The target is a bacterial DNA-binding response regulator: MIYVSLVEDDDEIRETIKLLINKAEGYRCISDFRDCETAIPALQKEPPDVLLMDITLPGMSGIEGVRILSEKIPNLDIIMLTVHKSDEIIFDSLCAGACGYLMKNTPPQRLLEAIKEVVDGGSPMSTSIARKVITSFRVTKESPLTRRETEVLNELCKGKSYKIIAETLFVSEDTVHFHIKNIYRKLQVHSKSEAVAKAIREKLV

The starting design is an 80-residue minibinder: GKRTFSMILPNGEKVDLIVEQDDDILKMDMSIGDKEFIVILDLAPEDDDDDKSLTFSDDMTGRDFVEFLQILALLRRALQ

Folding the sequences together gives this model.
């Protein structure tokens, strides 16, 4: 039996998630709350196996609630269940101690699977969320070139004419000339051969 | 290309992260205390299978992956 608790201020959403959990074999919602202020002392007295936490709550935010609960109940597994997609909110939730992050439109079967994965010692982190965190450390973000400039430089490295580059990238030849001028300025080069050599040497493309 | 990152976690442990990218392959090597996490991400997987885009070192558990992501988020916050 997997014991689940829920913090969600919207009555319809909270009752819907409770019903979903309680109808599933091997799951039980043992407590539900409208805010963190009432949830925190109750959860310390009777902790679930998994807590589902919304972010936007009256009073204390769900992220601050997770931070407090992670300190007070270190072994509590907390999955964010929310409508928020922004990278900053995802990162703040992880910093606070959340072990999972799911959207409220997650299919019911996937939600139940995520709860079980956490209990079984797995990671209920979607690949797309994990990719957001990991890609924030991409080395290519140190390139002085914009994405479009990088695309132009890549085609130039393939030996394509400005006309063919324009056709390939669906822009005008004047736009290609503009990007190449900026590439030369940013890379501090004066010729195609210098730009190509630097692009290969420094892995800009 | 290659970048390195370091920080001291709130618990006092030092984290070292090495990030290497070659074309569409991003390799992350994180050292924390006596532990090492290696995660490889394919930025453009050919068969559109998100599950195949991530590769982990053999002894890395799902909870290790959560810890890895939590530490990455802390590192990113510290760089801001």
């Amino acid at each position: 039996m997997i014991y689940v608790s829920l913090v969600e201020d919207d009555d319809e959403i909270r009752e819907t998630i409770k019903l979903l959990i309680n109808k599933a074999e091997g799951y039980r919602c043992i407590s539900d709350f409208r805010d963190c202020e009432t949830a925190i002392p109750a959860l310390q007295k009777e902790p679930p196996d998994v807590l589902l936490m919304d972010i936007t709550l009256p009073g204390m935010s769900g992220i601050e609630g997770v931070r407090i609960l992670s300190e007070k109940i270190p072994n509590l597994d907390i999955i964010m269940l929310t409508v928020h997609k922004s990278d900053e909110i995802i990162f703040d939730s992880l910093c606070a101690g959340a072990c999972g992050y799911l959207m409220k439109n997650t299919p019911p079967q996937r939600l139940l699977e995520a709860i079980k994965e956490v209990v079984d010692g797995g990671s209920p982190m979607s690949t797309s969320i994990a990719r957001k965190v990991i890609t924030s450390f991409r080395v290519t973000k140190e390139s002085p070139l914009t994405r479009r400039e990088t695309e132009v430089l890549n085609e130039l490295c393939k030996g394509k004419s400005y006309k063919i580059i324009a056709e390939t990238l669906f822009v005008s030849e004047d736009t290609v000339h503009f990007h190449i001028k900026n590439i030369y300025r940013k890379l501090q080069v004066h010729s195609k051969s210098e730009a190509v050599a630097k692009a290969i040497r420094e892995k800009l493309v | 290309g290659k970048r390195t990152f370091s920080m001291i976690l709130p618990n006092g442990e030092k984290v070292d992260l090495i990030v290497e990218q070659d074309d569409d392959i991003l390799k992350m090597d994180m050292s924390i205390g006596d532990k090492e996490f290696i995660v490889i991400l394919d930025l453009a997987p050919e068969d559109d299978d998100d599950d195949k885009s991530l590769t982990f070192s053999d002894d890395m558990t799902g909870r290790d992956f959560v810890e890895f992501l939590q530490i990455l988020a802390l590192l990113r916050r510290a760089l801001q």

The site includes a hydrophobic patch around target F91, L94 and C95 and a helix carrying A130, V133, I134 and F137, with charged residues nearby. The binder lays its helix across both, while its strands reach target R131, I134, F137 and V139.

Nothing here is measured in a lab: every structure and outcome comes from a computational prediction. Each trial mutates the best design so far, called the baseline.

Is the L41Y/L43Y variant predicted to bind more tightly than the starting design? No, about as tightly, so the baseline stays. On the fourth strand, Y41 keeps leucine's contacts with target R131 and I134 and adds T135. In the following loop, Y43 stays against R138 and also reaches T135. The backbone at binder positions 42 and 43 stops hydrogen bonding to R131, which may offset the added contact.

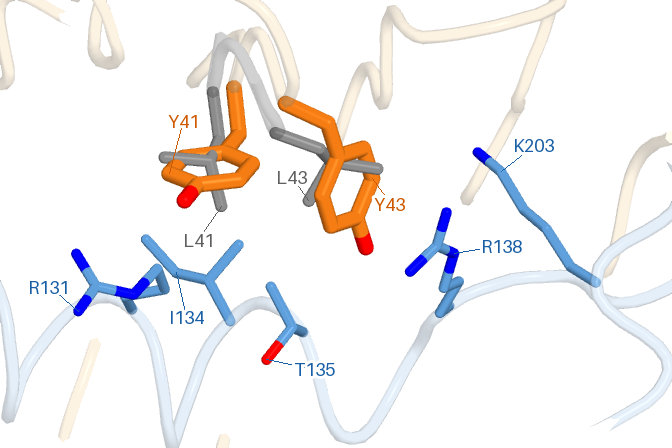
L41Y/L43Y, with old side chains gray, new ones orange, and target R131, I134, T135 and R138 blue. Throughout, dashed lines are the polar contacts of just the one model drawn; only those that persist from model to model count as bonds in the text.

Is G62N/Q70Y predicted to be worse at binding than the baseline? Yes, far worse. In the binder's helix, G62 skims target residues 121–123, while Q70 touches L94 and hydrogen bonds to the backbone of G97 and A98. The variant cannot be placed reliably, so crowding by either larger side chain is only a guess.

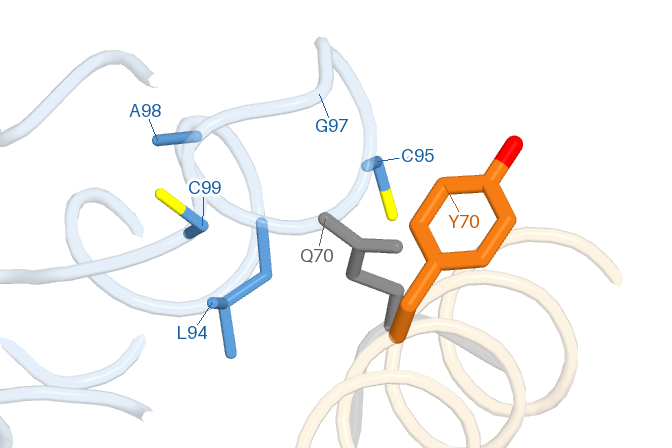
Q70Y with target L94, C95, G97, A98 and C99.

Gain, loss or no change in predicted affinity from G1M/D23M? Essentially no change, and neither mutation is kept. At the binder's N-terminus, M1 rests against target V139, which glycine only grazes, apparently to little benefit. Loop position 23 has no lasting target contact either way.

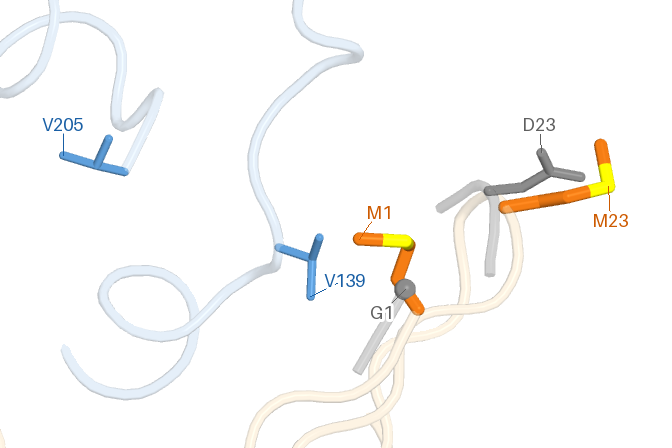
G1M/D23M with target V139 and V205.

Does the L54I/R76K variant lose predicted affinity? No, it gains affinity and becomes the baseline. On the fifth strand, L54 only brushes the target, whereas I54 settles against A130, R131 and I134. In the helix, K76 gives up arginine's salt bridge to target E88, keeps F91 and F137, and hydrogen bonds to the backbone of S136. Closer hydrophobic packing, the new bond or both could be responsible.

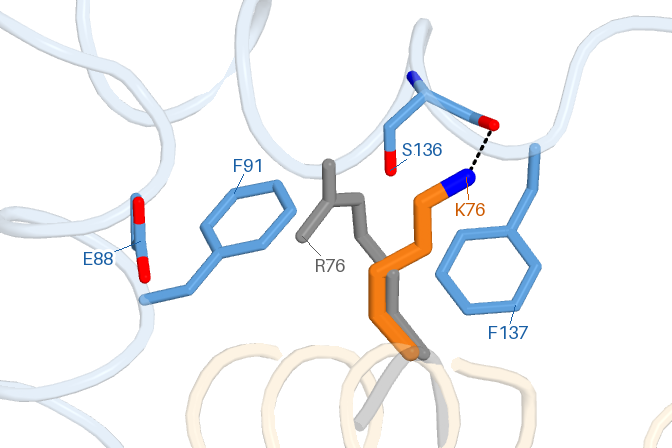
R76K with target E88, F91, S136 and F137.

Is D48P/V66T modelled as a stronger or weaker binder than the baseline? Stronger, and both mutations carry forward. Helix residue T66 is about valine's size and still meets target C99, but its hydroxyl suits the polar S123, with which it now hydrogen bonds. P48 lightly contacts target T127 and R131, where aspartate had no steady partner, and may stiffen its loop. Nearby, binder P45 gains contact with R131 as L43 loses its backbone bond there.

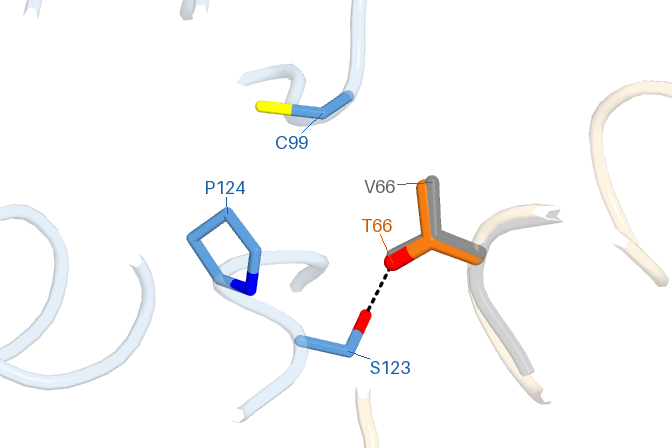
V66T with target C99, S123 and P124.

Is R63M/F65Y expected to bind more tightly than the baseline? No, far less tightly. Helix residue R63 forms a salt bridge with target D77 and hydrogen bonds to the backbone of V118 and G121; uncharged methionine keeps none of this. F65 lies against target A130 and I134, but Y65 hardly engages, and binder F68 and L69 also lose I134. Either mutation could be unseating the helix.

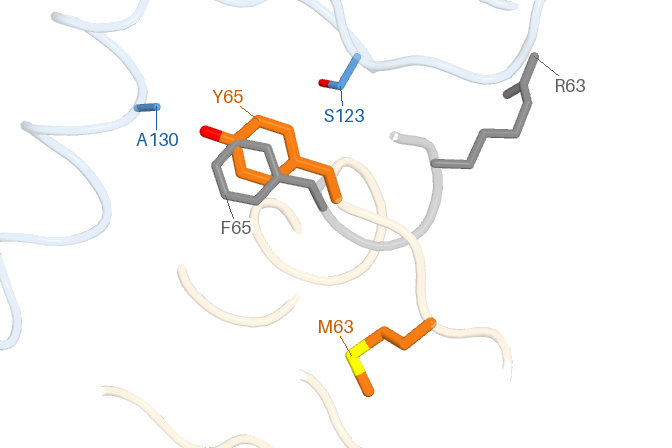
R63M/F65Y with target S123 and A130, the old binder overlaid on the new pose.

Is R63Y/L69G computed to bind worse than the baseline? Yes, much worse. Binder R63 loses its charge again, and glycine removes the L69 side chain that sits among target M125, A130, V133 and I134. A hydrophobic cavity would plausibly be costly, but the variant has no dependable placement from which to read new contacts.

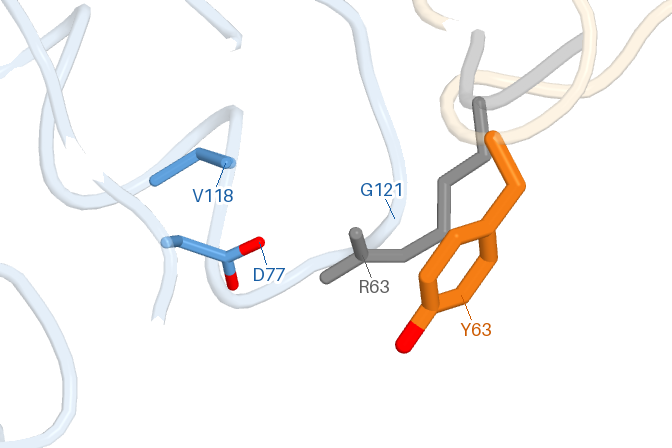
R63Y with target D77, V118 and G121, the variant overlaid on the earlier design's pose.

Does L26E/F65Y bring a predicted gain, a loss or no change? A large loss. On the third strand, L26 covers target I134 and R138, which E26 scarcely reaches. Y65 again sits loosely by A130, and binder Q21 loses its hydrogen bond to target V139. Charge or a hydroxyl may be unwelcome on this nonpolar surface, though neither mutation is tested alone.

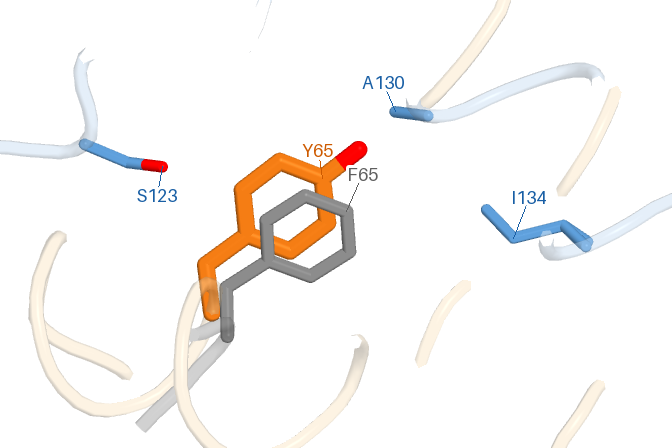
F65Y with target S123, A130 and I134.

Does L43E/P45I lose modelled affinity for the target? No, it gains, and this pair joins the baseline. By now loop residue L43 makes only glancing contact, whereas E43 forms a salt bridge with target R138. I45 replaces proline's packing against R131 with a backbone hydrogen bond. Binder P48 gains a backbone bond to target S128 and I54 reaches T127, although D42 lets go of R131 and F65 of I134. The loop appears better matched to this positively charged edge.

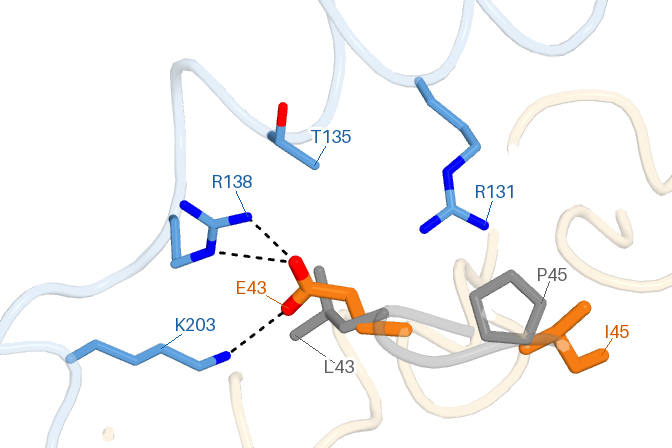
L43E/P45I with target R131, T135, R138 and K203.

Is R63N/R77K predicted to be a stronger or weaker binder? Weaker. In the helix, N63 retains the backbone bond with target G121 but loses target D77 and V118. Binder K77 keeps arginine's salt bridge to D92 and its contact with C95, but loses F91 and the hydrogen bond to E88's backbone. Arginine's reach and branched hydrogen-bonding tip probably matter at one or both positions.

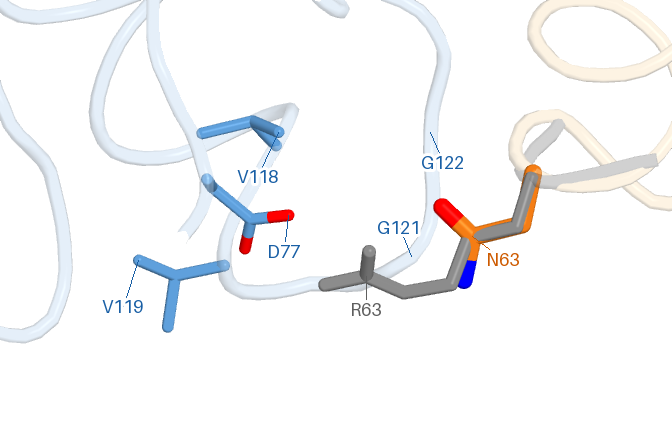
R63N with target D77, V118 and G121.

Does T66H/L69I bind more tightly than the baseline in the prediction? No, much less tightly. Both helix positions keep their target partners, and H66 even adds M125, so their own contacts do not explain the drop. Elsewhere, binder R63 loses target D77 and V118, and binder S53 loses its hydrogen bond to R131. The bulkier histidine or differently branched isoleucine may shift the fit.

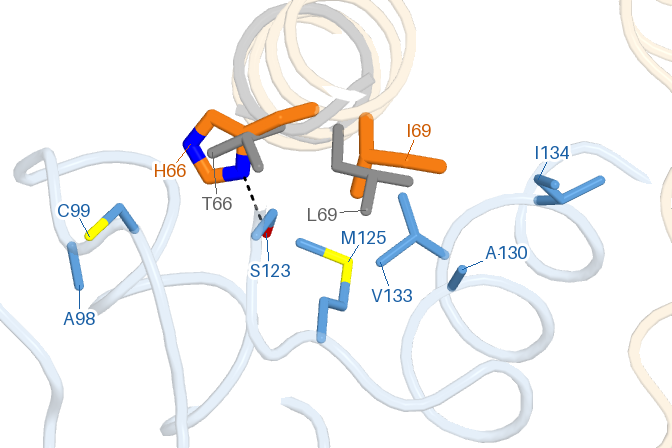
T66H/L69I with target C99, S123, M125, A130, V133 and I134.

Is K14R/R77Y expected to be worse at binding the target? Yes, far worse. Position 14, on the second strand, has no stable target contact before or after, which points suspicion at the helix. There Y77 still meets target F91 and C95, but the salt bridge to D92 becomes a hydrogen bond, and the bond to E88's backbone disappears.

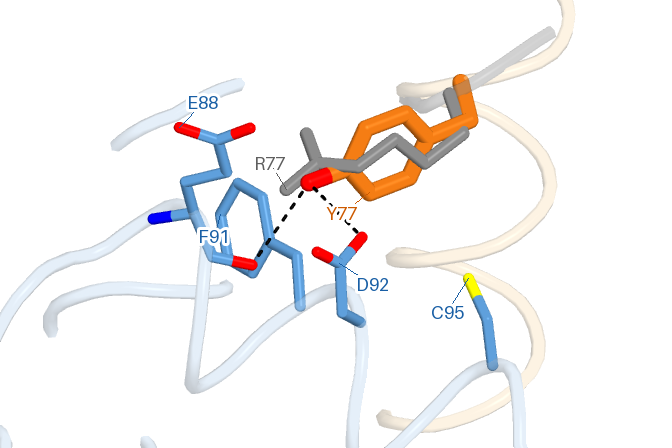
R77Y with target E88, F91, D92 and C95.

Gain, loss or no change in computed affinity from F5D/R77Y? A loss. On the first strand, aspartate gives up most of F5's contact with the aromatic target F137, and binder L26 loses I134. This time Y77 retains the bond to E88, yet it again lacks the D92 salt bridge, suggesting that the missing charge contributes in both tyrosine variants.

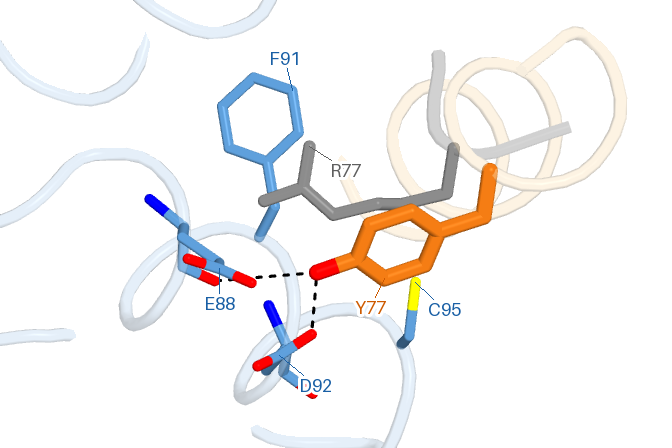
R77Y beside target E88, F91, D92 and C95.

Is L26P/L79M predicted to lose affinity? Yes, a great deal. Binder position 26 loses its contact with target I134, as does L69. Near the helix's end, position 79 only grazes F137 as either residue. Proline is the likelier cause, since it lacks the backbone NH used in strand pairing and could distort the sheet.

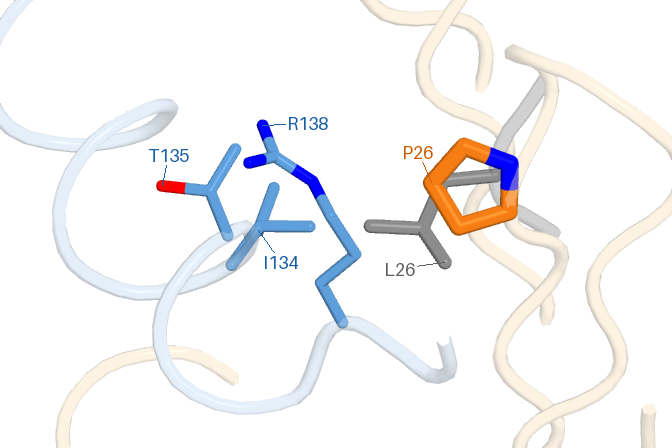
L26P with target I134, T135 and R138.

Is L41I/D51F a stronger or weaker binder in the model? Far weaker. Strand residue I41 keeps leucine's partners, target R131 and I134, but loop residue F51 cannot make aspartate's hydrogen bond to T127. Binder I54 also loses A130 and I134, while L26 picks up T135 and F65 regains I134. The missing bond or the rearranged packing could explain the drop.

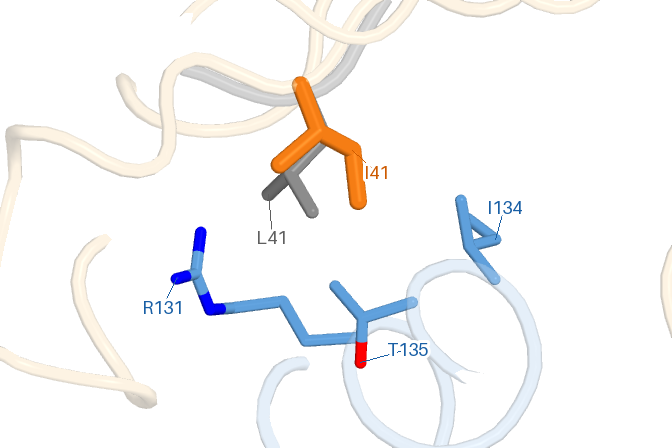
L41I with target R131, I134 and T135.

Is K52E/L74M computed to bind more tightly than the baseline? No, about as tightly, so it is not kept. The charge reversal at loop position 52 finds no steady target partner. In the helix, M74 rests on target C95 as leucine does, suggesting that either hydrophobic side chain serves.

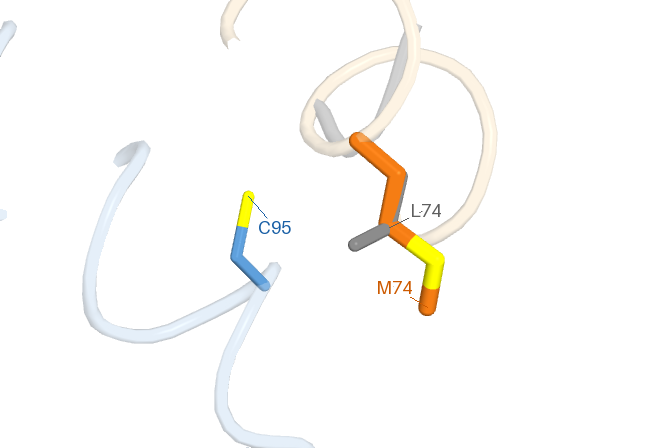
L74M with target C95.

Is R3L/V39L predicted to bind worse than the baseline? Yes, it is worse. On the first strand, L3 keeps arginine's contact with target V139. On the fourth, L39 presses against I134, which valine only brushes. However, binder L26 and F68 lose I134 and I54 loses A130, so the larger side chain may displace its neighbors.

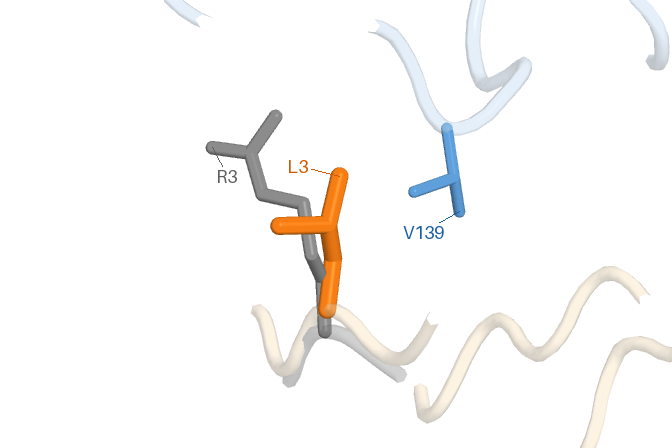
R3L with target V139.

The best design carries L43E/P45I/D48P/L54I/V66T/R76K and has a confidently modelled interface, with predicted binding far better than at the start: GKRTFSMILPNGEKVDLIVEQDDDILKMDMSIGDKEFIVILDEAIEDPDDDKSITFSDDMTGRDFTEFLQILALLKRALQ

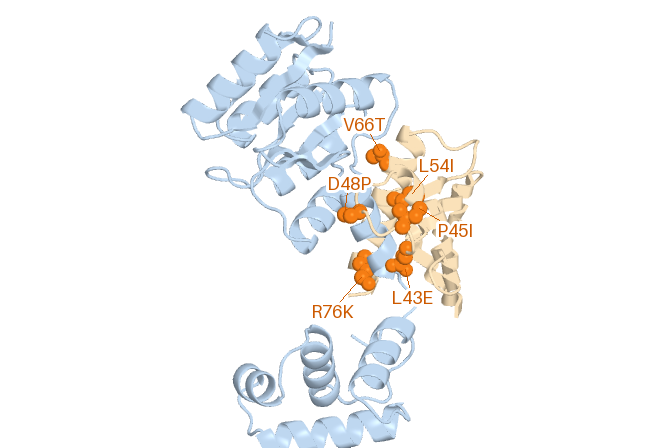
The final complex, with the target pale blue, the binder pale orange and side chains that differ from the start as orange spheres.

The predictions favor a closely fitted hydrophobic cover over target A130, V133, I134 and F137. Binder F5, L26, M28, L41 and I54 supply it from the strands, and F65, F68, L69 and L72 from the helix. Binder A73 and a leucine or methionine at 74 cover the patch around target L94 and C95.

Around that core they favor matched polar groups: binder R63 for target D77 and the V118 backbone, binder R77 for D92, a small hydroxyl-bearing T66 for S123, K76 for the S136 backbone and an acidic E43 for R138. The favored design also retains binder Q70's hydrogen bonds to target G97 and A98, and D51's to T127.

Because the mutations come in pairs, individual preferences remain inferences. With that caution, the predictions favor avoiding replacement of binder R63 or R77, charge at 5 or 26, proline at 26, tyrosine at 65 or 70, and changes of shape at 39, 66 or 69 that may unsettle neighboring contacts.